Target, a ferritin/DPS domain-containing protein from a viral metagenome: MEEDKLIEYYLGLLGQIKLYHWSVMKYSKHVALDNLHSNLSDNIDKFVECYIGKYNKQPLPIFTINTTATSYTANIIGYLETQRENLKKIRNQLAKSTDLQNIIDEMTGNINQAVYLIKLE

Starting binder, a 117-residue nanobody (VHH): QVQLQESGGGLVQAGGSLRLSCAASGSSISLYFVAWYRQAPGKQRELVAVIIGEKPYYADSVKGRFTISRDNAKNTVYLQMDSLRPEDTAVYYCNALHQYDSGPEYWGQGTQVTVSS

Structure prediction before any mutation:
């Protein structure tokens, strides 16, 4: 995966989760999405720092970040499940970088936890 | 790949208690997020409790009455159900998902819990 598309994907993911966090009405879902955003932000920061350090690239380019509609009928669980599959694809492209793969696995685990917490109500 | 087998269901009077067990084989339960679901006749299966790391989480309908716990040495997860009500009548399912994998969820065959008035 090209570096610019990966960073664009990560920033879009964070942005979309923040939009869902603001759009949900139930407090437990609000907290679950806030925690997910915070945990993924930390995971992505470590990933990008390791990725840049490993590939020795500075500075980063300018991006356009796209999000999708957050209508109250949106399937948040379906969105998160799709992101797990996207992370699996990214993981498979990093076969020689076990340190980056481990960060992806943490991200997947954080998404899995959030899905359970959102389902509890 | 993990296999799950529930036990401990049965008939109990309202106000009584049951302890469900979910015995895992084929893999260590410590590698998984483990949850209990239930399904009453004609209703959708609903999440009742999940243990994430060492923290338990509960649906509002069972909070304060049910306790999920894990014993890694016995490769087993428990659901202690106290102060049972007729509305708790359902088939209870154990569920596991590998902590760091987007693979499938694993399900047991279920155990019937019936709470009579």
């Amino acid at each position: 995966m090209e570096e610019d598309k990966l960073i664009e994907y990560y920033l879009g993911l964070l942005g979309q989760i923040k939009l869902y966090h603001w759009s949900v009405m139930k407090y437990s879902k609000h907290v679950a999405l806030d925690n997910l955003h915070s945990n993924l932000s930390d995971n992505i920061d470590k990933f990008v720092e390791c990725y840049i350090g490993k590939y020795n690239k500075q500075p980063l380019p300018i991006f356009t970040i796209n999000t999708t509609a957050t209508s109250y009928t949106a399937n948040i669980i379906g969105y998160l499940e799709t992101q797990r599959e996207n992370l699996k694809k990214i993981r498979n492209q990093l076969a020689k970088s076990t340190d980056l793969q481990n960060i992806i696995d943490e991200m997947t685990g954080n998404i899995n936890q959030a899905v359970y917490l959102i389902k509890l109500e | 790949q993990v296999q799950l087998q529930e036990s401990g269901g049965g008939l109990v009077q309202a106000g009584g208690s049951l302890r469900l067990s979910c015995a895992a084989s084929g893999s260590s339960i410590s590698l998984y997020f483990v949850a209990w679901y239930r399904q009453a006749p004609g209703k959708q299966r609903e999440l009742v409790a999940v243990i994430i790391g060492e923290k338990p989480y509960y649906a509002d309908s069972v909070k304060g009455r049910f306790t999920i716990s894990r014993d890694n040495a016995k490769n087993t997860v428990y659901l202690q159900m106290d102060s049972l009500r007729p509305e708790d009548t359902a088939v209870y399912y154990c569920n596991a998902l590998h902590q760091y994998d987007s693979g499938p969820e694993y399900w047991g065959q279920g155990t019937q819990v019936t709470v009579s008035s």

The site was largely helical, running from target E81 to the terminal loop residues L120 and E121. In the starting complex, binder F33, A35, L47, V50 and L97 surrounded target Y116, to which binder N95 made a hydrogen bond. CDR2 residues I52 and Y57 covered target L117, while CDR3 reached target R84, D105, E106 and N112. All structures and changes in binding came from computation, not experiment. Residues are numbered sequentially along each chain, without an antibody numbering scheme. Each mutant was built on, and compared with, the best design so far, termed the incumbent.

F33W with V50I was predicted to be a large loss for binding. F33, in CDR1, had rested against target N112, Q113 and Y116, and V50, in CDR2, against Y116. The mutant could not be placed reliably. Enlarging both neighbours of the same tyrosine may have crowded it.

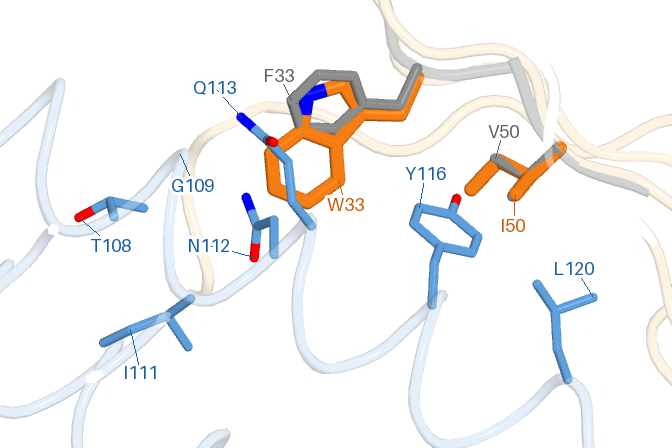
F33W and V50I overlaid on the incumbent's pose near target N112, Q113 and Y116, with old side chains gray, new ones orange and target residues blue. These views use one predicted model apiece and draw its polar contacts as dashes; the description keeps to bonds found in a majority of the models.

Bearing V50K and D101W, the binder was predicted to bind much less strongly. No dependable complex emerged. Lysine put a charge where valine had offered target Y116 a nonpolar surface, which was probably costly. Tryptophan added bulk at a CDR3 position that had made a backbone hydrogen bond with target N112.

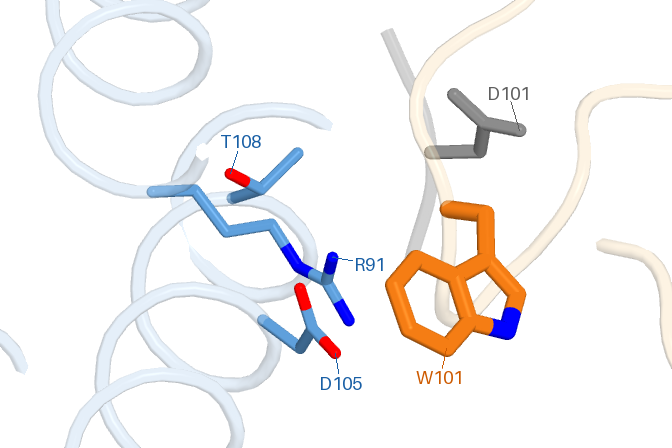
D101W overlaid on the incumbent's pose, with target R91, D105 and T108.

Once F33T and Y100D were introduced, the nanobody became a far weaker predicted binder. Its placement was uncertain. Threonine shortened the side chain facing target Y116, and aspartate replaced a CDR3 tyrosine lying against target D105 and E106, where another carboxylate would plausibly be repelled.

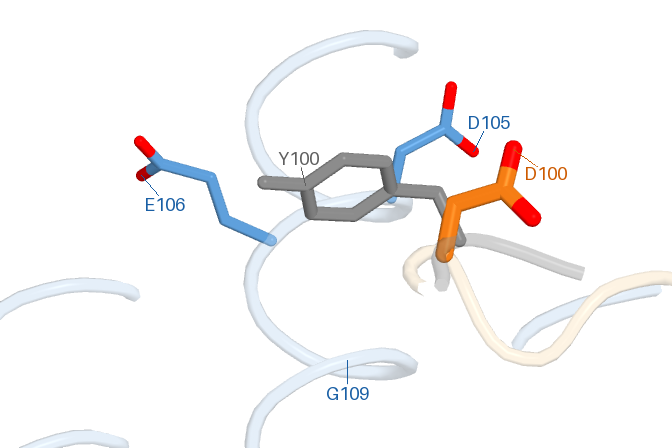
Y100D overlaid on the incumbent's pose, with target D105, E106 and G109.

In short, the prediction for F33Y with A59M was much worse. Tyrosine added only a hydroxyl to the ring beside target Q113 and Y116, while methionine lengthened a CDR2 residue that had merely grazed target L120. No trustworthy pose was obtained, and the earlier contacts did not explain so large an effect.

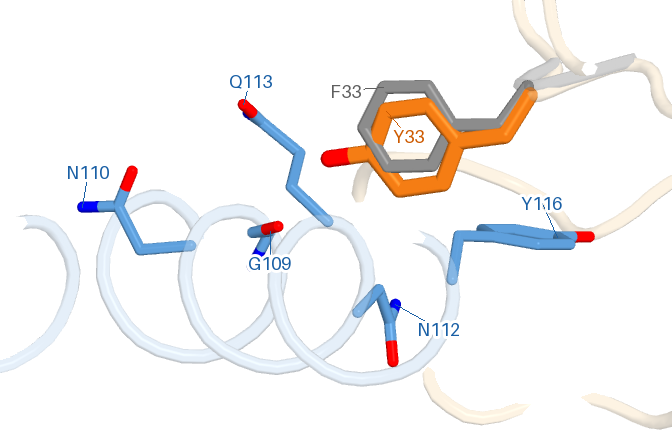
F33Y overlaid on the incumbent's pose, with target N112, Q113 and Y116.

Y57F with Y100R was predicted to be a gain for binding. F57 kept the contact with target L117 but lost that with L120. R100 gave up target E106, stayed against D105 and formed a hydrogen bond to the backbone of target N102. Elsewhere, binder D60 gained a salt bridge with target K26. A cationic side chain plausibly suited the acidic patch, although neither substitution was tested alone. Both were carried forward in the new incumbent.

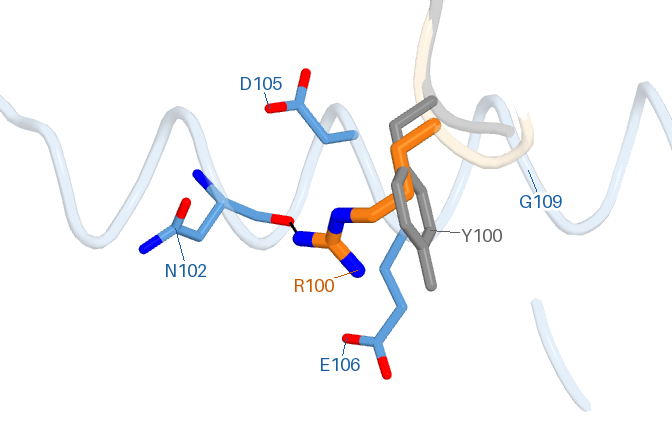
Y100R with target N102, D105, E106 and G109.

With Y58W and L97F, the binder was expected to bind much less strongly. Y58, in CDR2, had only brushed target L120, whereas L97, in CDR3, had fitted against target N112 and Y116. The mutant had no reliable binding mode, perhaps because a rigid ring did not fit the leucine's space.

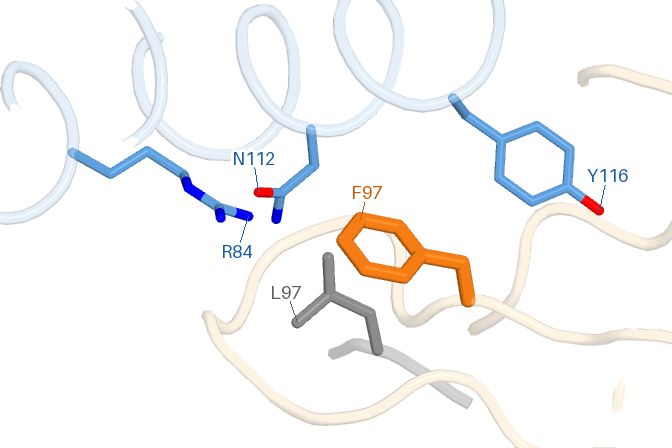
L97F with target R84, N112 and Y116.

After I52L and Q99R were introduced, the nanobody was predicted to be neither an appreciably tighter nor a weaker binder. L52 preserved the contacts with target Q113 and L117 and added Y116, consistent with room for either aliphatic isomer. R99, like the glutamine, only skimmed target G109 and N112, though it now also grazed D105. The salt bridge from binder D60 to target K26 disappeared. The incumbent was retained.

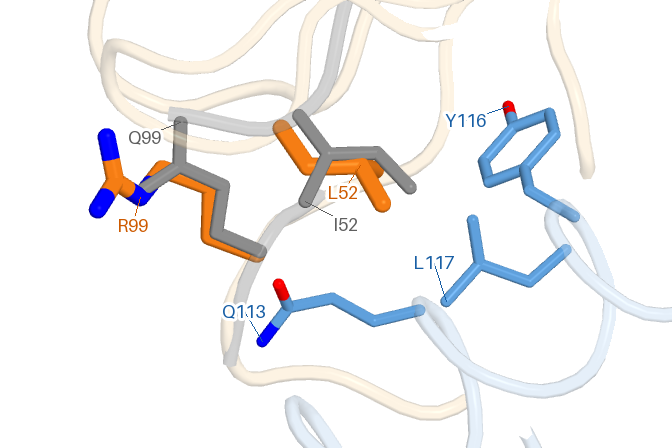
The I52L and Q99R mutant, with target Q113, Y116 and L117.

The computed verdict on F33N with R100Y was much worse. Asparagine replaced the ring against target N112, Q113 and Y116. Restoring tyrosine at binder position 100 removed the positive charge beside target D105 and the guanidinium available to target N102. Without a credible pose, the loss could not be assigned to either change.

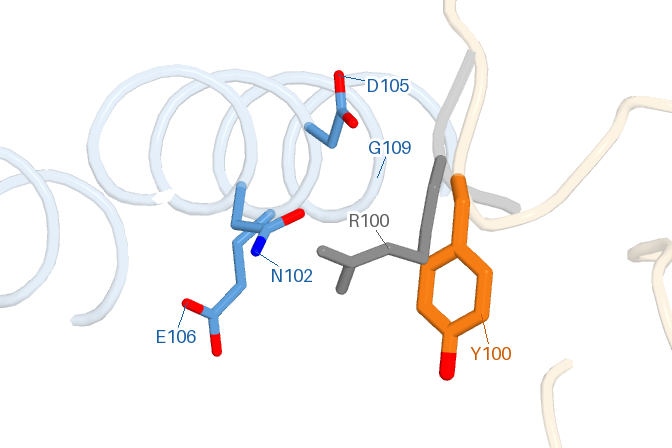
R100Y overlaid on the incumbent's pose, with target N102, D105, E106 and G109.

F33S with S102Q was a large predicted loss for binding. The complex was poorly defined. Serine offered little surface to target Y116, and glutamine lengthened a CDR3 residue that had sat against target R84, possibly exceeding the room there.

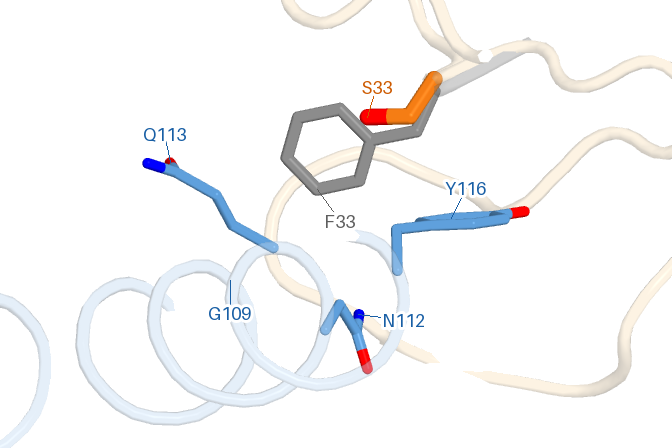
F33S overlaid on the incumbent's pose, with target G109, N112, Q113 and Y116.

Bearing N95R and L97I, the binder was modelled as binding far less strongly. No convincing pose was found. A long cation replaced the small amide that had hydrogen-bonded to target Y116, and isoleucine moved the branch point of the side chain against target N112 and Y116. Either could have disturbed the fit around the tyrosine.

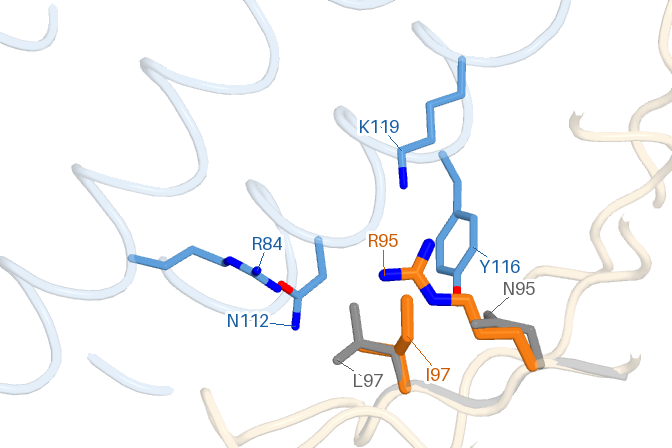
N95R and L97I overlaid on the incumbent's pose, with target R84, N112, Y116 and K119.

Once F33R and L97I were in place, the nanobody became a much weaker predicted binder. Both positions had contacted target N112 and Y116, and the mutant's orientation was unresolved. The recurrence of L97I cast suspicion on that substitution, but a bulky cation at binder position 33 could equally have been responsible.

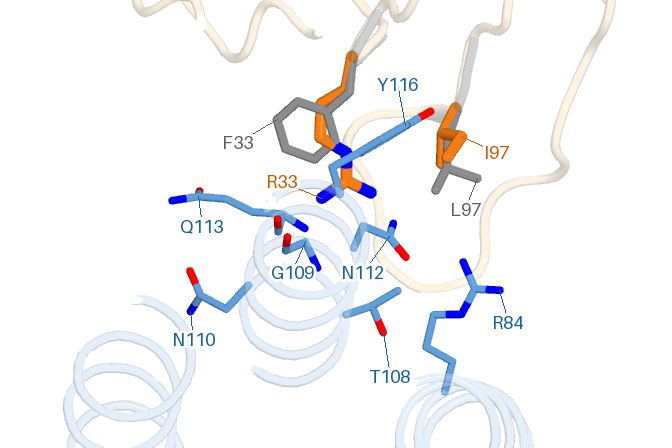
F33R and L97I overlaid on the incumbent's pose, with target N112, Q113 and Y116.

Put briefly, Y58F with S102K was predicted to be far worse. No secure placement resulted. Phenylalanine removed only a hydroxyl from a residue at the margin of target L120. Lysine seemed the likelier liability, since it brought length and positive charge to a position touching target R84.

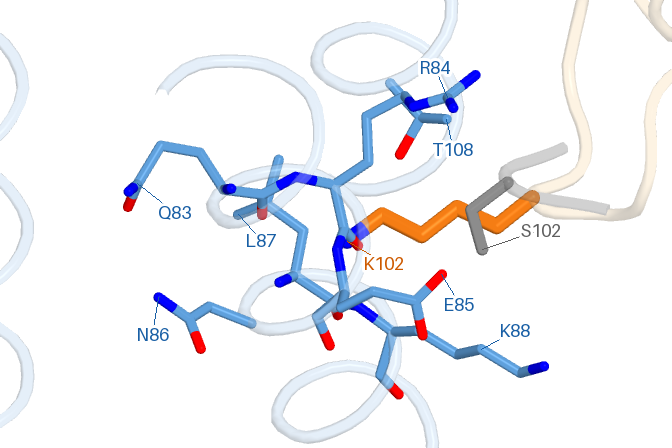
S102K overlaid on the incumbent's pose, with target R84, E85 and K88.

V50P with R100L was computed to be a large loss for binding. The mutant lacked a reliable pose. Proline may have distorted the strand supporting target Y116, while leucine could neither hydrogen-bond through its side chain to target N102 nor complement the charge of target D105.

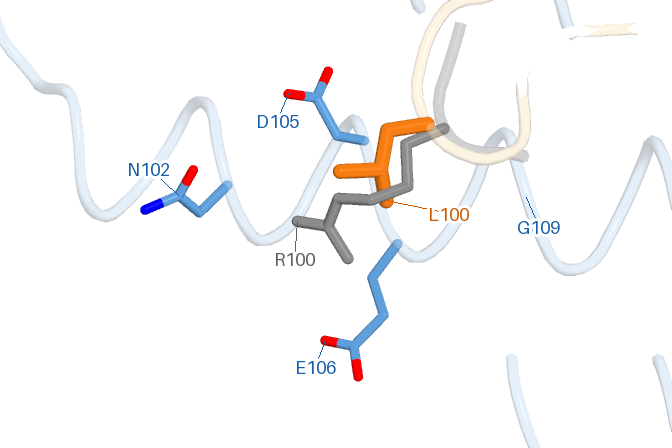
R100L overlaid on the incumbent's pose, with target N102, D105, E106 and G109.

Carrying I52F and L97P, the binder was predicted to bind much more weakly. Its position on the target was indeterminate. Phenylalanine may have been too large for the space beside target Q113 and L117. Proline both constrained the CDR3 backbone and removed the leucine that had met target N112 and Y116.

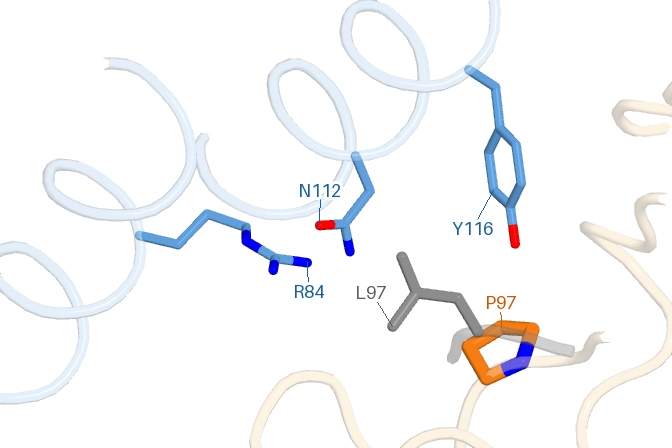
L97P overlaid on the incumbent's pose, with target R84, N112 and Y116.

Once Q99R and R100Y were introduced, the nanobody was expected to be a far weaker binder. No dependable pose remained. Q99R, at the edge of target G109 and N112, had been tolerated alongside I52L, so losing the arginine that engaged target N102 and D105 was the more probable cause. An arginine one position earlier apparently could not stand in for it.

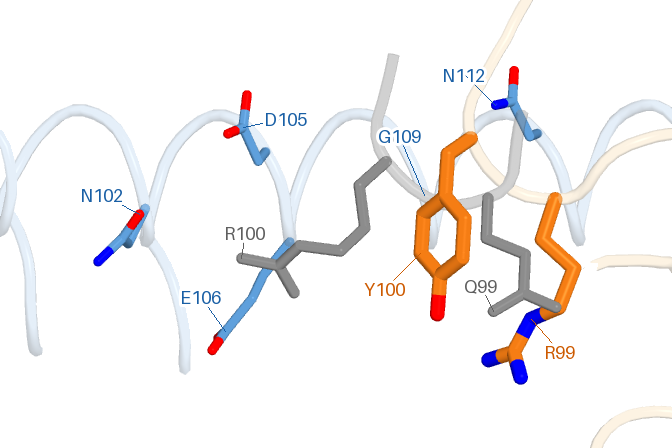
Q99R and R100Y with target N102, D105, E106, G109 and N112.

In sum, Q99M with D101R was much worse in the prediction. M99 only grazed target D105 and G109. R101 lost the backbone hydrogen bond with target N112 and lay near target R91, suggesting repulsion. Binder S102 gained a hydrogen bond to target E85 and a contact with K88, as though the loop had shifted, and binder D60 lost its salt bridge with target K26.

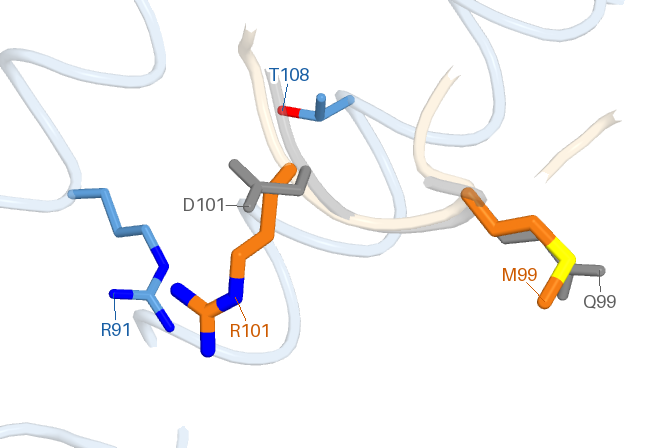
The Q99M and D101R mutant, with target R91 and T108.

F33N with F57Y was predicted to be a gain for binding. N33 kept the contact with target Y116 but relinquished N112 and Q113, and the restored Y57 again covered both target L117 and L120. New backbone hydrogen bonds linked binder L97 to target Y116, and binder S102 and G103 to target R84, although R100 lost its bond to the backbone of target N102. The smaller residue 33 may have let CDR3 settle closer. Because F33N had fared badly alongside R100Y, any benefit probably depended on R100, Y57 or both. This mutant became the incumbent.

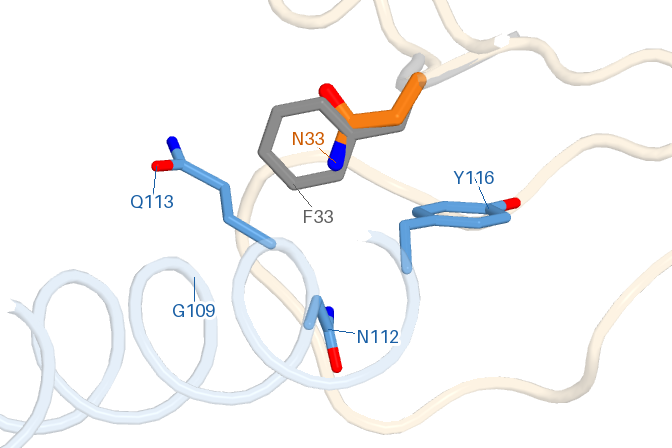
F33N with target G109, N112, Q113 and Y116.

Bearing Y57L and E105D, the binder was predicted to bind much less strongly. L57 hardly reached target L117 and L120. Binder E105 had formed a salt bridge with target K119, despite lying near the acidic target E81, whereas the shorter aspartate made no persistent contact. Binder I52 also lost target L117, and binder D60 its packing against target E121. A new backbone hydrogen bond between binder N33 and target Y116 evidently did not compensate for what appeared to be insufficient reach at both substituted positions.

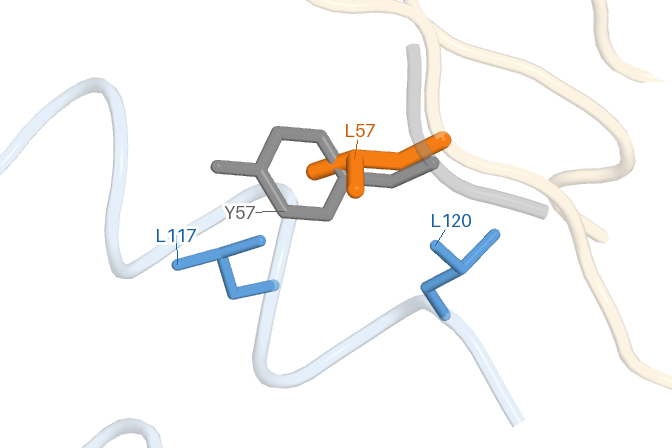
Y57L with target L117 and L120.

The best design was therefore the F33N and F57Y mutant, which differed from the start only by F33N and Y100R. It was predicted to bind far better than the starting nanobody, with moderate confidence in the modelled interface.

Final binder: QVQLQESGGGLVQAGGSLRLSCAASGSSISLYNVAWYRQAPGKQRELVAVIIGEKPYYADSVKGRFTISRDNAKNTVYLQMDSLRPEDTAVYYCNALHQRDSGPEYWGQGTQVTVSS

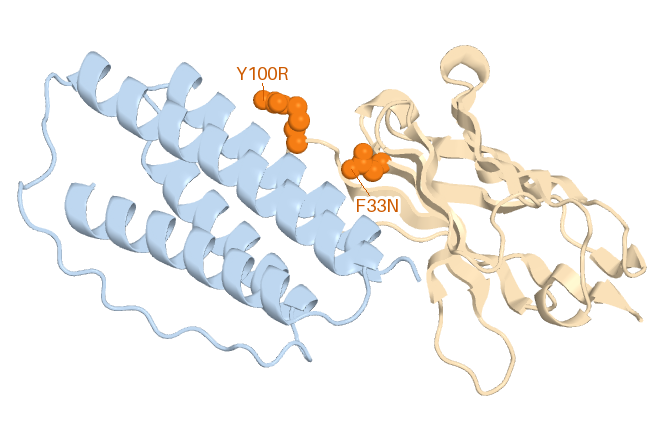
The final complex, with the target pale blue, the binder pale orange and side chains differing from the start as orange spheres.

For this target, the predictions favored a close fit around Y116, supplied by binder A35, L47, V50 and L97, with a hydrogen bond from N95. No aromatic residue was required at binder position 33, where asparagine served in the presence of Y57 and R100. Target L117 and L120 were best covered by an aliphatic residue at binder position 52 and an aromatic one at 57.

On the polar side, the predictions favored arginine at binder position 100, which in the final model formed a salt bridge with target D105 and a hydrogen bond to N102. They also favored a CDR3 backbone able to bond with target R84 and N112, a small residue at binder position 102, and a glutamate at 105 to reach target K119, which binder Y37 also engaged. Disfavored changes, each inferred from paired substitutions, included added bulk or proline around target Y116, cations facing target R84 or R91, replacement of binder R100, and shorter side chains at binder positions 57 and 105.